# Nanobody design against ribosome-binding factor A

An exposed β-sheet that mixes aromatic, polar and basic side chains poses a chemical problem: a binder must cover the nonpolar surface while replacing the hydrogen bonds that nearby polar groups make with water. The site on ribosome-binding factor A is such a sheet, bordered by helices.

Target sequence: MPAPDRMVRVNEILKREIADLLEKEKLMDGEYLVSVTGVSTSPNLRNAFVGISVLGGNEQIERDILRSLYKRRKELQRIIAHDLKLKYTPVLHFKTDRNIEAGDKVLQILKGLENDETHDS

Starting nanobody: QVQLQESGGGLVQPGGSLRLSCAASGSNLSSYVVGWYRQAPGKQREQVATIEPGDITEYADSVKGRFTISRDNAKNTVYLQMNSLKPEDTAVYYCNAMNFKNFGQPIESWGQGTQVTVSS

Co-folded model of the target and the binder:
């Protein structure tokens, strides 16, 4: 595995470059400020998880921003690979803190409902 | 964590089709990034297809147009439909699920793999 110092440096470089790229892209005509809250790159450098925050947005706006980012994912990855001259381009996985928290709550609810339905059947 | 079980591999002639299944237990896959990877003897494991929450998909160039990844949340299962198979597709195929609830370190789960052999 890469040394921890190297991973911290990779994450910081990616965070900076992705933030710069997203600022230039003017998502949703620049109506909402999208910031990169963090980057976590897998040890094999093939996947990067990119946290984003949408200032002035709501849950629907966040979903729309995420869909726009995923629609352009290959373009963004190509630009990052070119700018950083990486041997392997990490696949970018975008998410918000709201999506993570909501997903966990839904999973707990579904597990509870699944157990109840099993008993009722 | 999520546990993954692949099935659907086998021996098929060139031009044939197979459908791989990745059934999950322990957690619901709907919030995971799920992917199919493959490893041929003597080669590194490579990404074949991925599906994000919200059903956004991506494919390796070598399989685009021939393979389709899909998800059935009711069955907690992800599929890889493989059409127009070539000898080059011969490999062990692995299902992978990634969860990033813990910022800073992704959590991965792998299945044990299923063999696909395409022989003329």
């Amino acid at each position: 595995m890469p040394a921890p110092d190297r991973m911290v440096r990779v994450n910081e470089i990616l965070k900076r470059e992705i933030a710069d790229l997203l600022e230039k892209e003017k998502l949703m005509d620049g109506e909402y400020l999208v910031s990169v809250t963090g980057v976590s790159t897998s040890p094999n450098l093939r996947n990067a998880f990119v946290g984003i925050s949408v200032l002035g947005g709501n849950e629907q706006i966040e979903r729309d921003i995420l869909r726009s980012l995923y629609k352009r994912r290959k373009e963004l990855q190509r630009i990052i690979a070119h700018d950083l001259k990486l041997k392997y381009t990490p696949v970018l996985h975008f998410k918000t803190d709201r999506n993570i928290e909501a997903g966990d709550k839904v999973l707990q609810i579904l597990k509870g409902l699944e157990n109840d339905e099993t008993h009722d059947s | 964590q999520v546990q993954l079980q692949e099935s659907g591999g086998g021996l098929v002639q060139p031009g044939g089709s197979l459908r791989l299944s990745c059934a999950a237990s322990g957690s619901n896959l709907s919030s995971y990034v799920v992917g199919w990877y493959r490893q041929a003897p003597g080669k590194q494991r490579e990404q074949v297809a991925t599906i994000e929450p919200g059903d956004i998909t991506e494919y390796a160039d070598s399989v685009k147009g021939r393979f389709t990844i899909s998800r059935d949340n009711a069955k907690n299962t992800v599929y890889l439909q493989m059409n127009s198979l070539k000898p080059e597709d011969t490999a062990v195929y692995y299902c992978n699920a990634m969860n990033f609830k813990n910022f800073g370190q992704p959590i991965e789960s792998w299945g044990q793999g299923t063999q696909v052999t395409v022989s003329s």

All structures and outcomes here are computational predictions, and none has been tested experimentally. Numbering is sequential along each chain and follows no antibody scheme. Each design is built from and compared with the parent, the best design up to that point.

1. E52Q/E108Q is likely a setback. It replaces two binder carboxylates, in CDR2 and CDR3, with neutral amides. Neither this design nor the starting nanobody can be placed reliably on the target, so contacts cannot explain the result.

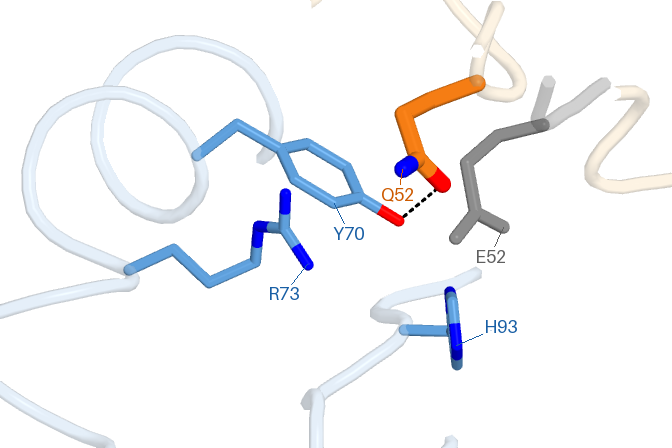
E52Q is shown with the old side chain in gray, the new one in orange, and target Y70, R73 and H93 in blue. The close-ups each come from a single predicted structure, whose polar contacts are dashed; only those that persist from model to model count as bonds in the text.

2. With V33Y/E52K, the nanobody is predicted to bind the target less avidly. CDR1 gains a bulky ring and a CDR2 charge is reversed. The binding geometry remains uncertain, and either substitution could be responsible.

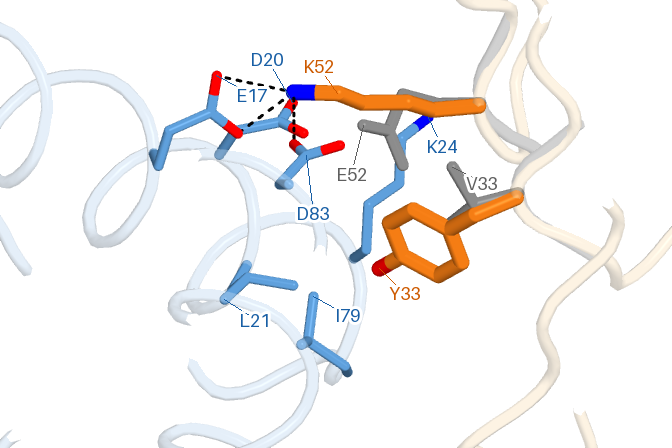
V33Y/E52K is shown with target E17, D20, L21, K24, I79 and D83, with the parent overlaid on the new pose.

3. The V33I/F103Y variant is predicted to be a weaker binder than the parent. The additions are small, a carbon in CDR1 and a hydroxyl in CDR3, and without a dependable pose their cost is unexplained.

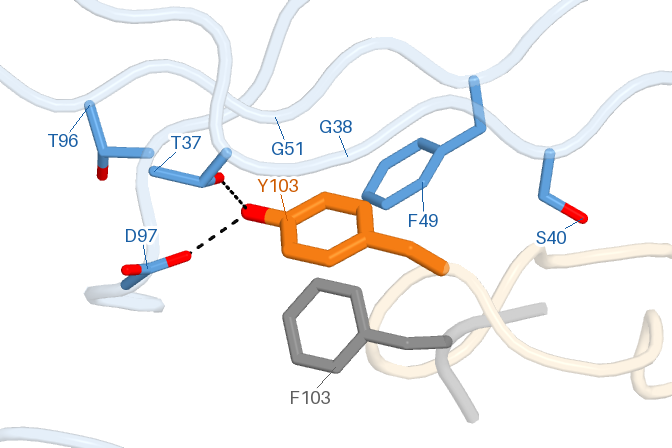
F103Y is shown among target residues including G38, S40, F49 and G51.

4. With G104V, predicted binding holds steady. Valine restricts the CDR3 backbone more than glycine does, but the nanobody still finds no well-defined position. The substitution is not kept.

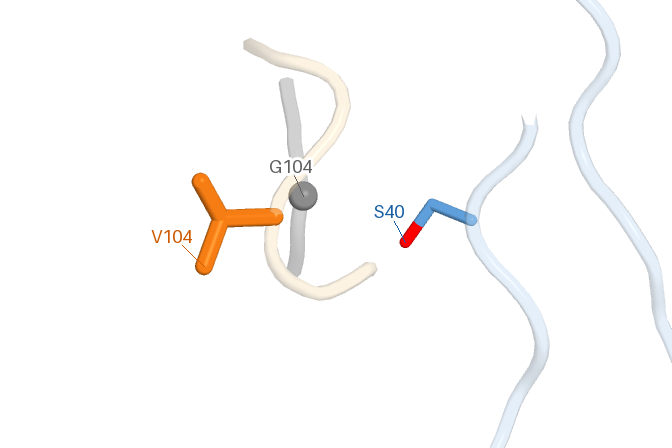
G104V is shown beside target S40.

5. E52Y/G54Y is likely a wash. A defined pose does appear: in CDR2, Y52 rests against target Y70 and H93 and hydrogen-bonds to the histidine. Binder Y54 lies against target E59, R63, L66 and N99, with a backbone hydrogen bond to R63. These contacts bring no net advantage, and the parent stays.

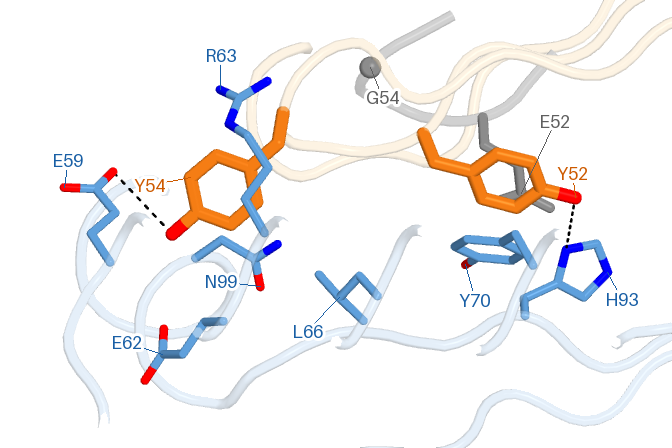
E52Y/G54Y is shown with target residues including E59, R63, L66, Y70, H93 and N99.

6. With Q105G, the nanobody is expected to bind just as before. Removing this CDR3 side chain should loosen the loop, but there is no trustworthy pose to interpret on either side of the change. Glutamine is retained.

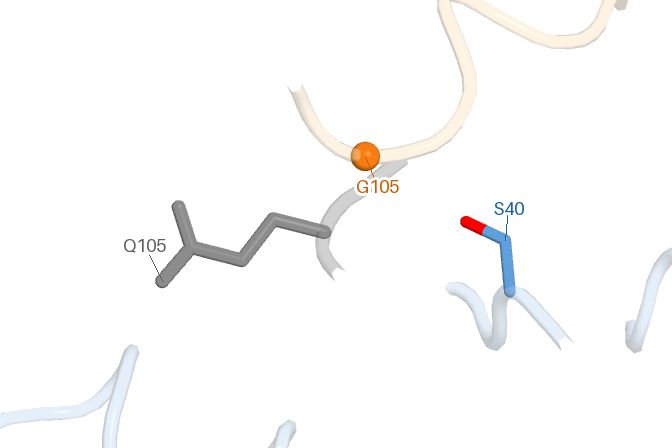
Q105G is shown beside target S40.

7. The E52Y/G54D variant is modelled as a weaker binder than the parent, and its placement is uncertain. It differs from design 5 only at binder position 54, which suggests that, alongside Y52, a neutral ring suits that spot better than a short carboxylate.

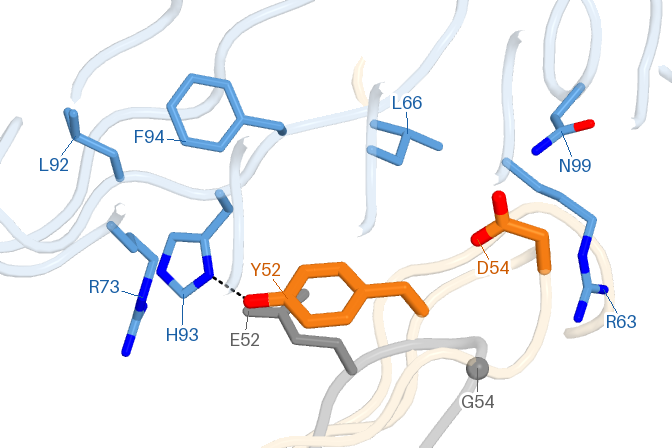
E52Y/G54D is shown with target residues including R63, L66, R73 and H93.

8. With G54S/F100N, predicted binding rises sharply, and this design becomes the parent. An undefined pose gives way to one in which CDR3 N100 lies against target F49 and hydrogen-bonds to target S40 and K95. In CDR2, S54 only grazes target L66, Y70 and N99. An amide can satisfy the polar groups flanking F49 as a phenyl ring cannot, which makes N100 a plausible source of the gain, although neither substitution is tested alone.

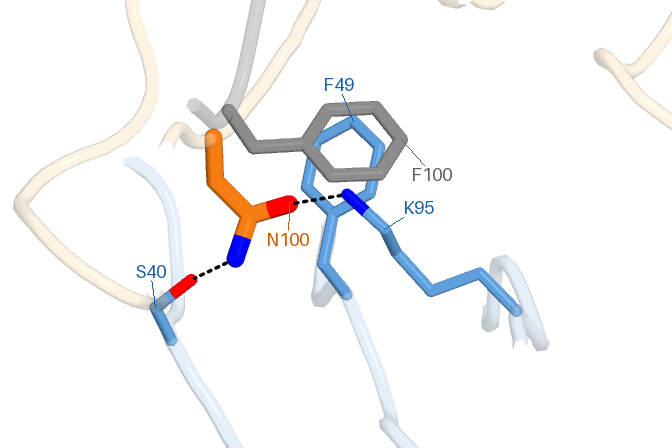
F100N is shown with target S40, F49 and K95.

9. S31H/M98W is likely a major setback. In the parent, CDR1 S31 brushes target N99, and CDR3 M98 sits against target N47 and F49. With the substitutions, the pose becomes unreliable. A rigid indole may not fit where flexible methionine does, though the histidine could also contribute.

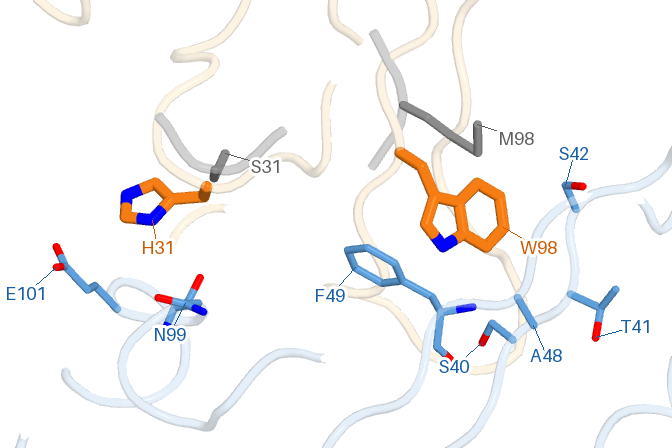
S31H/M98W is shown with target residues including S42, F49, N99 and E101.

10. With E58W, the nanobody is predicted to bind less avidly. CDR2 gives up a salt bridge to target R73, and the tryptophan settles against target V91. The pose shifts: binder Y37 and Q47 gain hydrogen bonds to target N47, and binder R45 a backbone one to target R46, while binder N100 loses its bond to target K95. The new contacts apparently do not make up for the old.

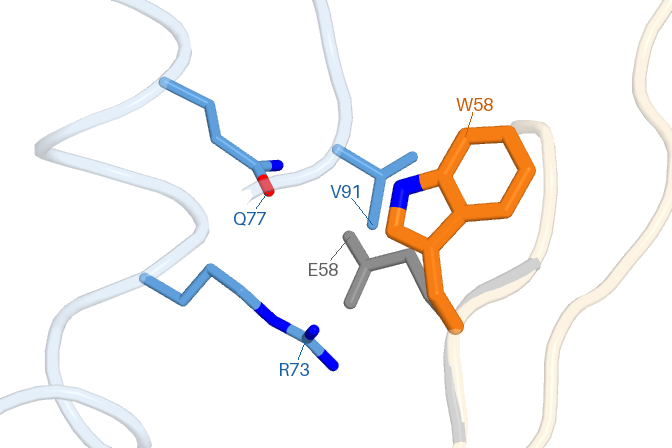
E58W is shown with target R73, Q77 and V91, with the parent overlaid on the new pose.

11. The F103W/P106V variant is predicted to be the stronger binder and replaces the parent. In CDR3, F103 has no consistent contact, whereas W103 spreads over target G38, V39, F49, V50, G51 and K95. Binder V106 covers target S40, T41, S42 and F49, as proline does. Backbone hydrogen bonds form between binder S31 and target K95 and between binder G104 and target N11, while binder N100 loses its bond to target S40. The two target glycines probably leave room for a broad indole on the sheet, but removing proline may also help the loop settle.

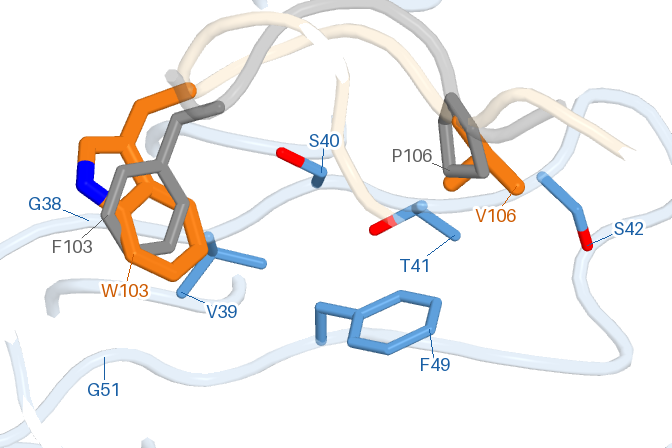
F103W/P106V is shown with target G38 through S42, F49 and G51.

12. With S31R/N99F, modelled binding drops. Both original residues hydrogen-bond to target K95, whereas R31 finds no stable partner and F99 only skims target F49. The nanobody shifts, losing the bonds from its N100 to target K95 and its G104 to target N11, along with the contact of its I56 with target R67. Its framework gains hydrogen bonds to target Y88 and R46, but binder K64 approaches the like charge of target K74. Stripping K95 of its partners is a plausible cause.

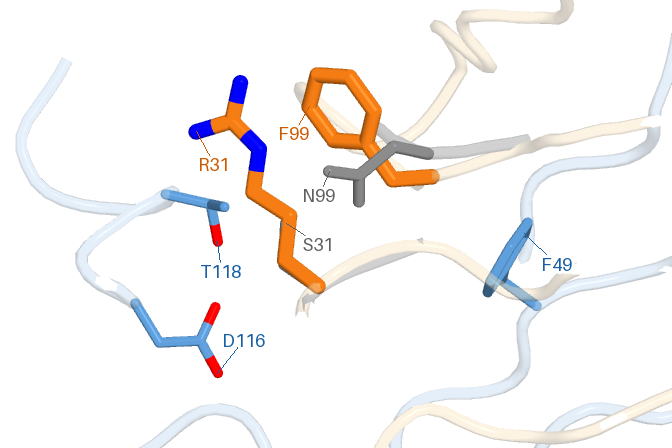
S31R/N99F is shown with target F49, D116 and T118, with the parent overlaid on the new pose.

13. G104R is likely a wash and is not kept. This CDR3 position loses its backbone hydrogen bonds to target N11 and S40 and puts a positive charge near target K111. Binder P53 gains contact with target N99, but the contacts do not clearly explain why the change is tolerated.

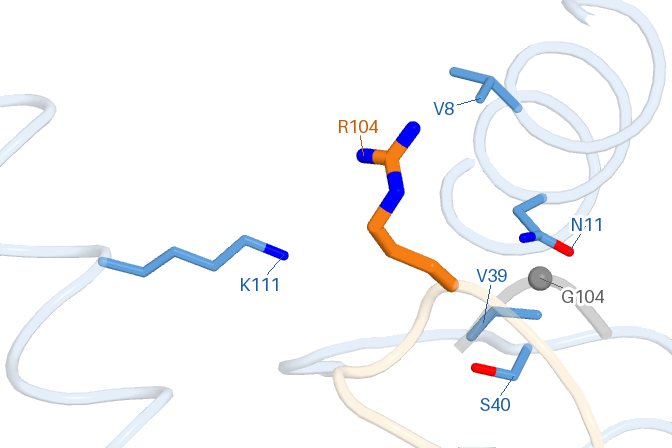
G104R is shown with target V8, N11, V39, S40 and K111.

14. With V33L, the nanobody is predicted to bind more avidly, and the substitution is carried forward. This CDR1 residue meets target F49 and H93 both before and after, and binder P53 now rests on target N99. Leucine's longer reach probably fills the space against the two rings more snugly.

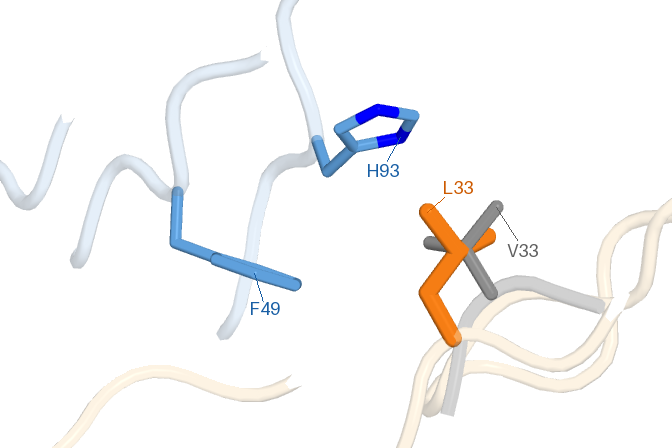
V33L is shown with target F49 and H93.

15. The M98L variant is expected to be a weaker binder than the parent. Leucine keeps this CDR3 position against target N47 and F49, but binder P53 loses contact with target N99. Since both side chains are hydrophobic, the preference may be for methionine's slender, unbranched shape.

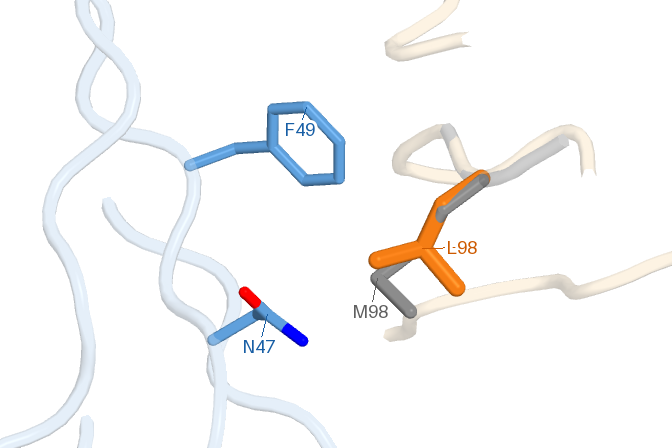
M98L is shown with target N47 and F49.

16. With I56T/N100L, computed binding drops steeply. In CDR2, I56 lies against target R67 and Y70, while the smaller T56 hardly reaches target Y70 and R73. In CDR3, L100 still meets target F49 but loses the hydrogen bond to target K95. As the pose shifts, binder L33 and M98 pick up target N47 and S42 respectively, but binder S31 loses its bond to K95 and binder P53 leaves target K95 and N99. Poorer helix packing and lost polar pairing may both contribute.

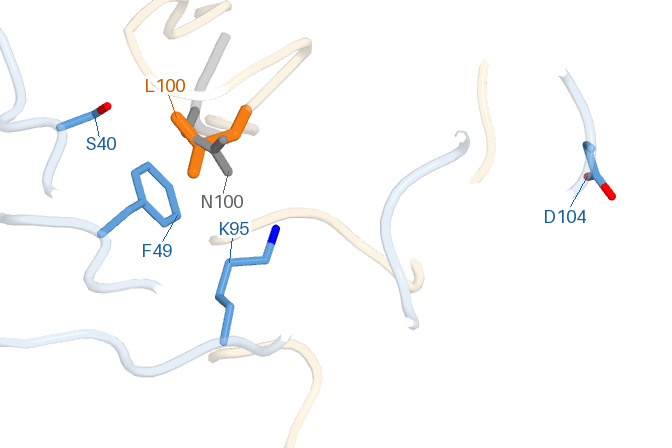
N100L is shown with target S40, F49, K95 and D104.

17. S30E is likely a wash, and the parent stands. Neither serine nor glutamate makes lasting contact with the target from this CDR1 position, so the added charge probably stays in solvent.

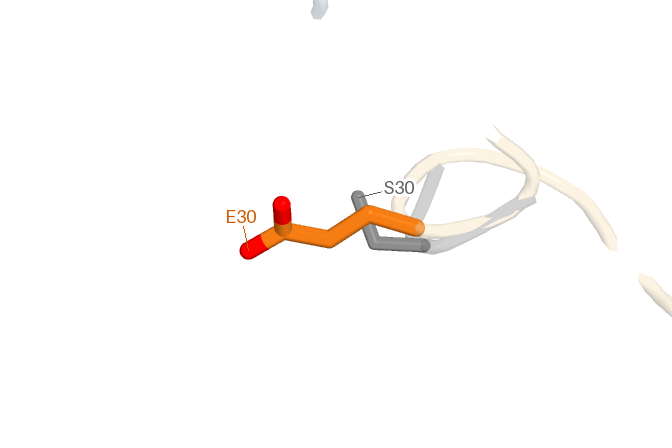
S30E is shown with no target residue close enough to draw.

The best design overall is design 14, which carries V33L/G54S/F100N/F103W/P106V. It is predicted to bind far better than the starting nanobody, with a confidently modelled interface.

Final sequence: QVQLQESGGGLVQPGGSLRLSCAASGSNLSSYLVGWYRQAPGKQREQVATIEPSDITEYADSVKGRFTISRDNAKNTVYLQMNSLKPEDTAVYYCNAMNNKNWGQVIESWGQGTQVTVSS

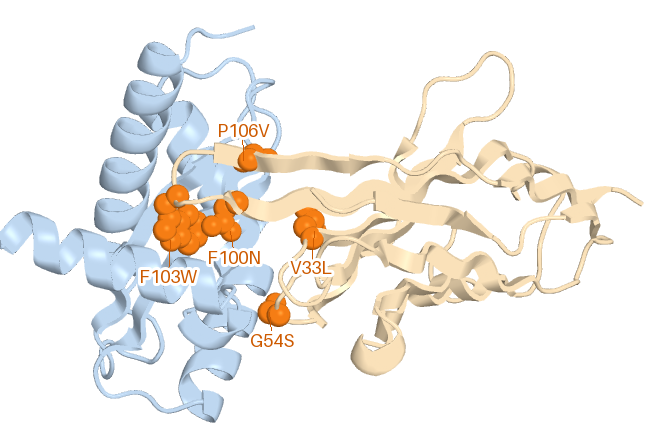
The final complex is shown with the target in pale blue, the binder in pale orange, and the side chains that differ from the start as orange spheres.

The predictions favor a binder that surrounds target F49 with well-fitted nonpolar side chains: leucine at 33, methionine at 98, and tryptophan at 103 together with valine at 106. Beside this patch, they favor small polar residues, with binder S31, N99 and N100 all hydrogen-bonding to target K95. Binder G104 and Q105 add backbone hydrogen bonds around target V39 and S40, although position 104 tolerates change. On the helical side, acidic binder E52 and E58 pair with target R73, and hydrophobic binder I56 covers target R67 and Y70.

The same predictions argue against exchanging the salt bridge at binder position 58 for aromatic bulk, or putting a branched or bulky residue at 98. They also disfavor replacing the polar partners of target K95 with hydrophobic residues, though that evidence comes only from paired substitutions.